# Fitting a helical binder to a Leptospira methyltransferase

Let's begin with the surface our binder covers: an exposed strand, a neighboring helix and the turns around them, offering aromatic rings, charged side chains and open backbone. It belongs to a putative tRNA (cytidine(34)-2'-O)-methyltransferase from Leptospira.

Here is the target: MSLYIGLYRPEIPPNTGNIARLCVALGAELHIVGQASFDLSEKAARRAGLDYWDKVKIYFHSSLEEYKVALPSGTNLYLISIYGKRSYTNVSYRKGDAFLFGNETSGVPLEIKNSWDQERILKIPMEDSSRCLNLSNSVAVISYEAMRQIKSW

And here is the starting minibinder, 90 residues long: HNYEDEDKYSYEEYKRKAQEYINIAMKIKKRMKSLLKLMKEVKNGGDDDEDEKEYKFAEKIFYNTLETFERVKEKLKEAEEKIKYLKKKQ

Every structure and binding outcome I describe is computed, and none has been tested experimentally.

The binder's first helix lays Y21, I24 and I28 against target E65, E66 and V69. Its second runs F57, K60, I61, N64 and E67 along the target from W53 to F60. We compare each variant with the running best, initially this design, and substitutions are always in the binder.

## 1. Positions 50 and 60

Swapping in E to Q at position 50 and K to R at position 60 leaves predicted binding about the same. Lysine hydrogen-bonds to the backbone of target W53, D54 and V56. Arginine, another long, positive donor, does much the same, though it only rests against D54. Glutamine hardly reaches the target. We keep the starting design.

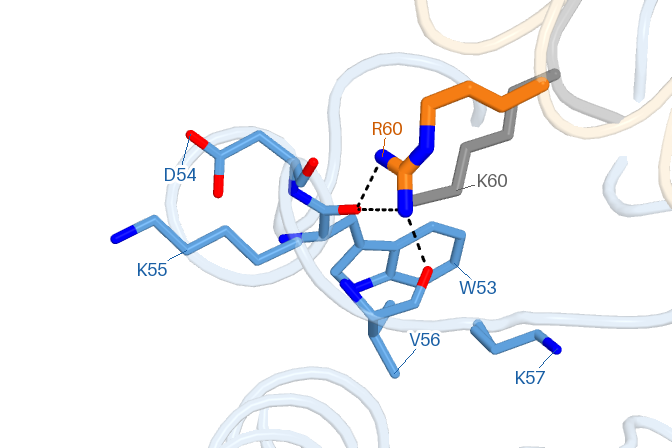
K to R at position 60 by target W53, D54 and V56, with the old side chain gray, the new orange and target residues blue. Dashes in these pictures mark polar contacts in a single prediction; only those that persist from model to model count as bonds in the text.

## 2. Positions 20, 24 and 50

As long as E to K at position 20, I to P at position 24 and E to R at position 50 are included, the binder is expected to underperform the running best. Lysine removes a like-charge encounter with target E65, and arginine finds no lasting partner. Proline trades isoleucine's packing against target E65 and E66 for V69. I suspect that trade, along with proline's tendency to disturb helices.

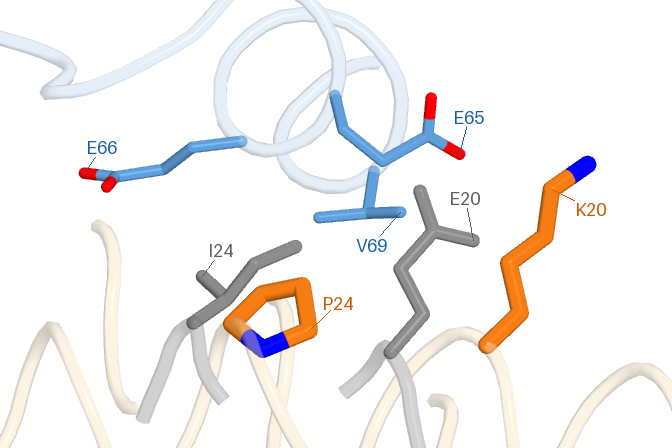
I to P at position 24 and E to K at position 20, with target E65, E66 and V69.

## 3. Positions 48 and 67

The way I see it, D to E at position 48 with E to D at position 67 is a non-event for predicted binding. Position 48 sits in a loop, unengaged either way. At 67, the shorter acid still touches and hydrogen-bonds to target Y59, so either length seems to serve. Neither substitution is kept.

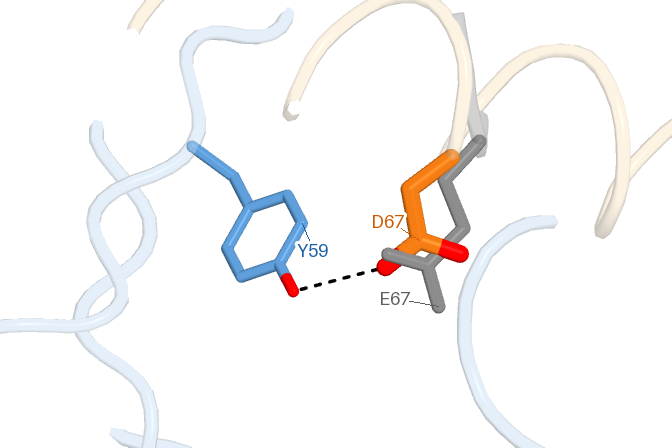
E to D at position 67, beside target Y59.

## 4. Positions 24 and 50

If I to N at position 24 and E to W at position 50 go ahead, the running best is predicted to bind far better than the variant. Tryptophan makes no steady contact, while asparagine only grazes target E65 and E66, where isoleucine packs. Even glutamates have greasy stems, and these probably prefer a hydrophobic neighbor.

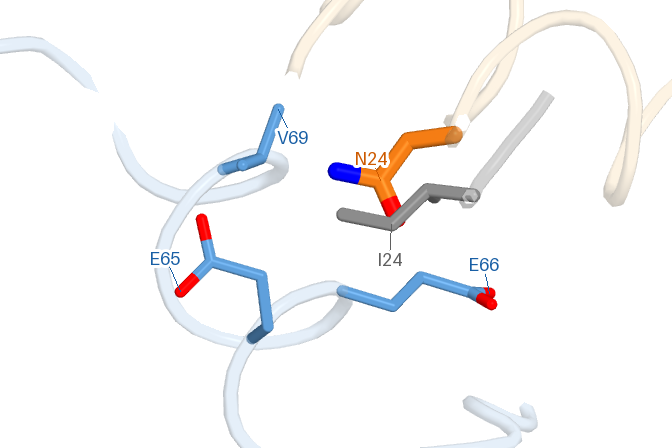
I to N at position 24, facing target E65, E66 and V69.

## 5. Positions 38 and 61

Swapping in L to Y at position 38 and I to L at position 61 gives a roughly equal binder in the model. Tyrosine picks up target S41, and leucine sits against target F60 just as isoleucine does. That ring appears content with either shape, and the running best stands.

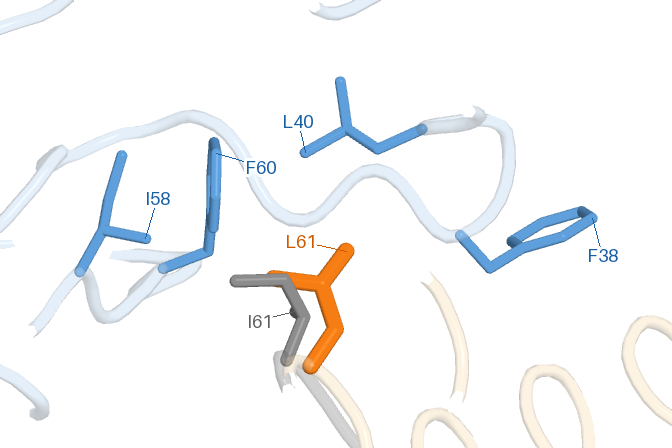
I to L at position 61, near target F38, I58 and F60.

## 6. Positions 31 and 64

With R to W at position 31 and N to Y at position 64 included, expected binding falls far below the running best. Arginine forms a salt bridge with target E66 and bonds to the F60 backbone, while asparagine bonds to the target's I58 backbone. Bulky rings may disrupt this arrangement, but the variant cannot be placed reliably enough to tell.

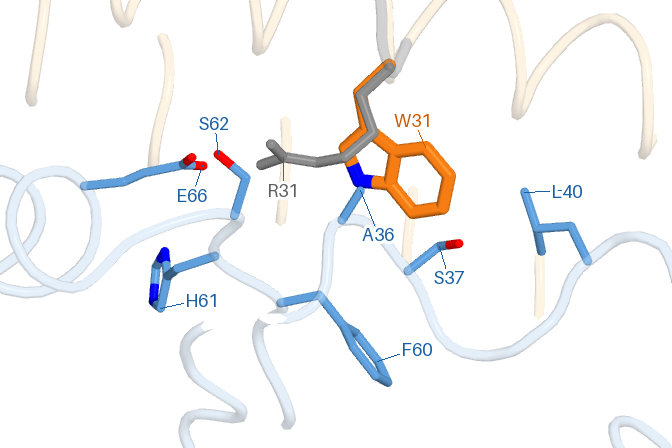
R to W at position 31, with target F60 and E66.

## 7. Positions 20 and 71

As I read it, E to L at position 20 with R to T at position 71 is a gain for predicted binding. Leucine packs against target E65, where the old glutamate brings two negative charges together. Threonine stays against target A70 but gives up arginine's hydrogen bond to its backbone. Relief of repulsion is a plausible reason, though neither substitution is tested alone. Both carry forward into the new running best.

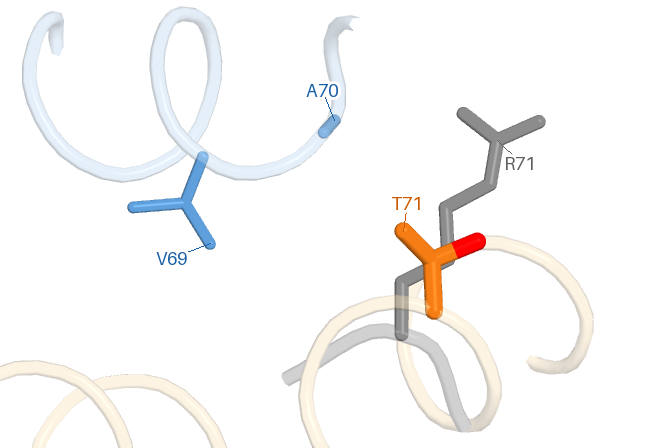
R to T at position 71, beside target V69 and A70.

## 8. Positions 31, 42 and 72

If R to Q at position 31, V to N at position 42 and V to F at position 72 go ahead, the running best remains much the stronger predicted binder. Glutamine bonds to the backbone of target A36 but loses arginine's links to F60 and E66. Asparagine merely brushes target K43. Phenylalanine spreads from target V69 onto A70, which binder T71 lets go, so crowding may contribute too.

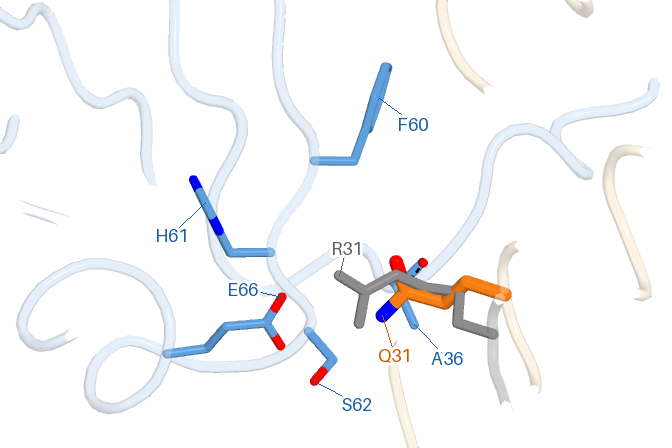
R to Q at position 31, among target A36, F60 and E66.

## 9. Positions 7 and 61

Swapping in D to N at position 7 and I to V at position 61 leaves modeled binding about level, and neither is adopted. Position 7 stays off the interface. Valine still reaches target F60, again suggesting some freedom among aliphatic side chains here.

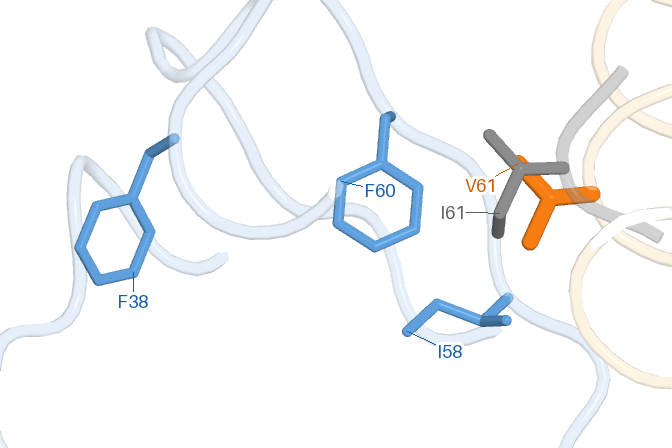
I to V at position 61, near target F38, I58 and F60.

## 10. Positions 28 and 57

As long as it carries I to N at position 28 and F to Y at position 57, the binder is predicted to trail the running best badly. Asparagine replaces packing against target E66 with a hydrogen bond. Tyrosine keeps target W53 but exchanges F38 and S41 for R46. Both add polarity where close nonpolar contact may be worth more.

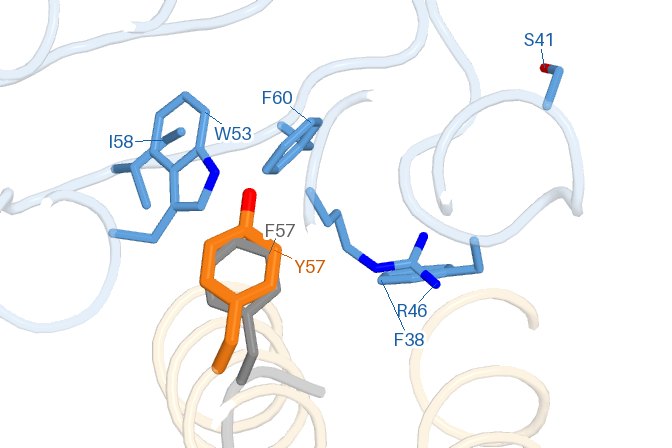
F to Y at position 57, with target F38, S41, R46 and W53.

## 11. Positions 31, 42 and 54

To my eye, combining R to L at position 31, V to L at position 42 and E to A at position 54 is a loss for predicted binding. Binder L31 cannot make arginine's polar links and only skims target F60. Alanine gives up a salt bridge to target R46, although binder D51 supplies another. New packing between binder L42 and target E42 apparently fails to compensate.

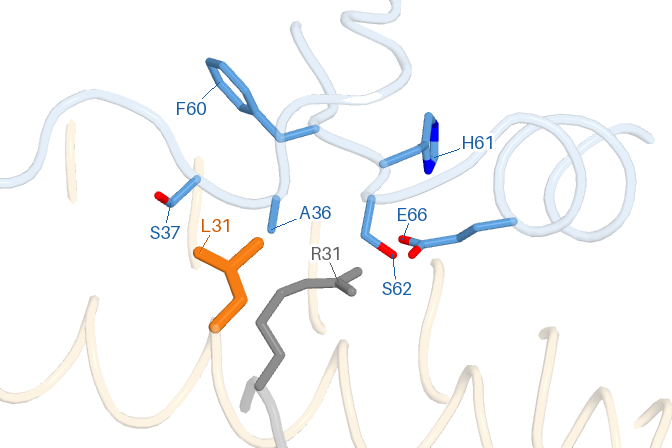
R to L at position 31, near target A36, F60 and E66.

## 12. Positions 24, 54 and 57

If we make I to W at position 24, E to D at position 54 and F to L at position 57, the running best wins on computed binding by a wide margin. The original residues meet target E65, R46 and W53, respectively, among others. The variant's placement is too uncertain for contacts to explain the drop.

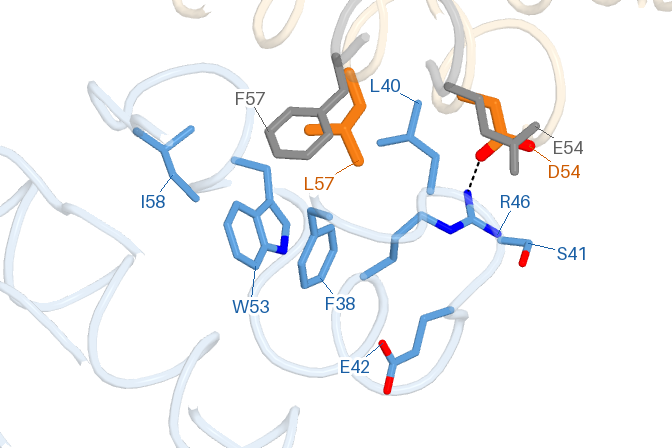
F to L at position 57 and E to D at position 54, with target F38, E42, R46 and W53.

## 13. Positions 42 and 54

Swapping in V to I at position 42 and E to K at position 54 makes little difference to expected binding. Position 42 remains unengaged. Lysine loses the salt bridge to target R46 and now faces it with like charge, but the repulsion from target E42 disappears. Perhaps these effects cancel. We keep neither substitution.

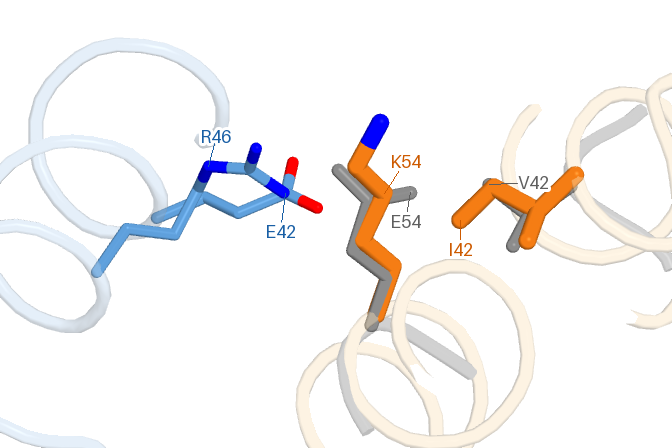
E to K at position 54 and V to I at position 42, with target E42 and R46.

## 14. Positions 31, 57 and 61

With R to S at position 31, F to S at position 57 and I to L at position 61 included, the binder is predicted to fall far short of the running best. No dependable bound arrangement emerges. Since leucine is tolerated in variant 5, I suspect the serines, too small to replace arginine's reach to target E66 or phenylalanine's cover of target W53.

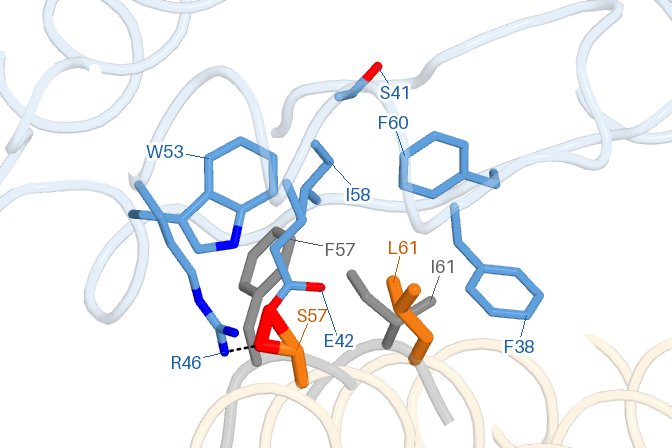
F to S at position 57 and I to L at position 61, near target F38, W53 and F60.

## 15. Positions 57, 58 and 60

The way I see it, F to V at position 57, A to K at position 58 and K to G at position 60 add up to a large predicted loss. Valine retains only target W53, and the new lysine finds no steady partner. Glycine removes the bonds to the backbone of target W53, D54 and V56. The binder also shifts, plausibly because neighboring anchors weaken together.

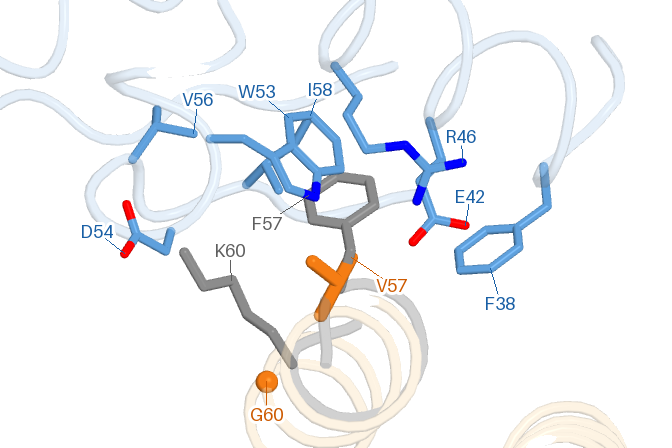
F to V at position 57 and K to G at position 60, with target W53, D54 and V56.

## 16. Positions 51, 57 and 64

If D to N at position 51, F to W at position 57 and N to T at position 64 go ahead, the running best is outperformed in predicted binding. Tryptophan leaves target F38 and S41 to span W53, I58 and F60, a hydrophobic patch that seems suited to its broader ring. Threonine preserves the bond to the target's I58 backbone and the contact with Y59, and adds packing against I58. Position 51 stays unengaged, while binder E67 gains a salt bridge to target K57. We cannot divide the credit, and all three substitutions carry forward.

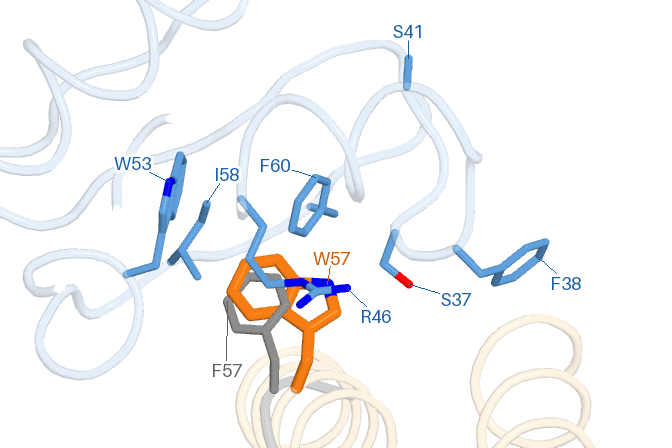
F to W at position 57, among target F38, W53, I58 and F60.

## 17. Positions 57, 64 and 68

Swapping in W to Y at position 57, T to F at position 64 and T to Q at position 68 leaves a much weaker predicted binder. Tyrosine trades target I58 and F60 for F38 and R46, and phenylalanine forfeits the bond to the target's I58 backbone. Glutamine moves from target E66 to hydrogen-bond with H61 and the F60 backbone, seemingly too little in return.

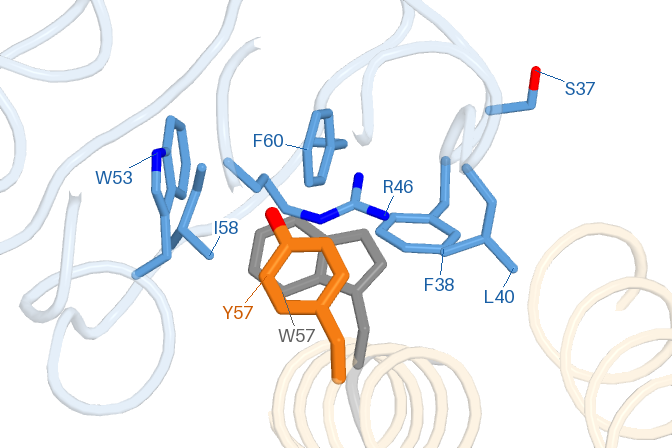
W to Y at position 57, with target F38, R46, W53, I58 and F60.

## 18. Positions 24, 28 and 38

As long as I to L at position 24, I to T at position 28 and L to V at position 38 are present, the binder is expected to underperform the running best. Leucine holds target E66 and V69 but loses E65, while threonine still meets E66. Binder positions 34, 35 and 38, all against target F38 in the running best, lose that contact. Thinner packing along the first helix is the likely cost.

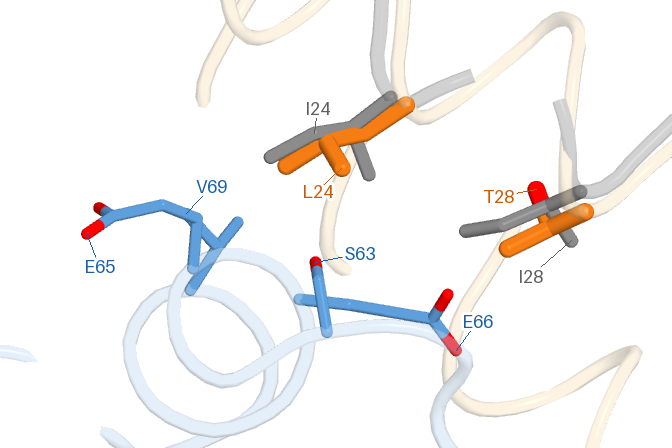
I to L at position 24 and I to T at position 28, facing target E65, E66 and V69.

## What this target wants

The best design overall combines variants 7 and 16, carrying L20, N51, W57, T64 and T71. It is predicted to bind better than the start, with a confidently modeled interface.

Here is its sequence: HNYEDEDKYSYEEYKRKAQLYINIAMKIKKRMKSLLKLMKEVKNGGDDDENEKEYKWAEKIFYTTLETFETVKEKLKEAEEKIKYLKKKQ

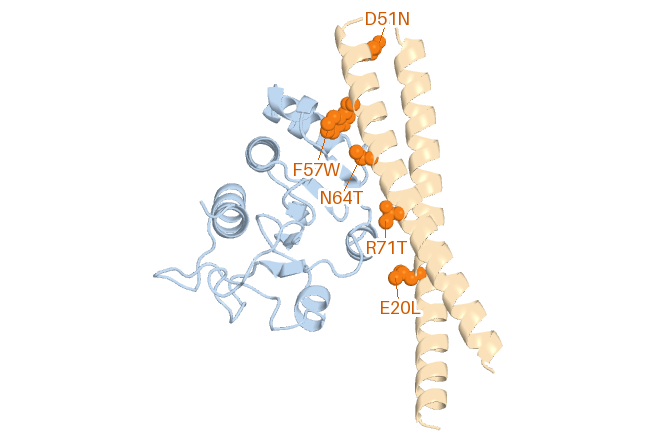
The final complex, with the target pale blue, the binder pale orange and side chains that differ from the start as orange spheres.

Substitutions always come in groups here, so my advice on single positions is inference. The predictions favor a broad aromatic ring at binder position 57, over target W53, I58 and F60, with isoleucine, leucine or valine beside it at binder position 61. Around that patch, they favor hydrogen bonds to the target's backbone: from binder R31, which also pairs with target E66, from lysine or arginine at 60, and from a compact polar residue at 64.

Against the target helix bearing E65, E66 and V69, they favor aliphatic packing, with leucine at binder position 20 and isoleucines at 24 and 28. Binder position 67 accepts either acid, and 54 tolerates charge reversal. In the binder, they argue against an acid at 20, proline or asparagine at 24, polar residues at 28, losing the arginine at 31, tyrosine or nonaromatic residues at 57, glycine at 60 and bulky rings at 64.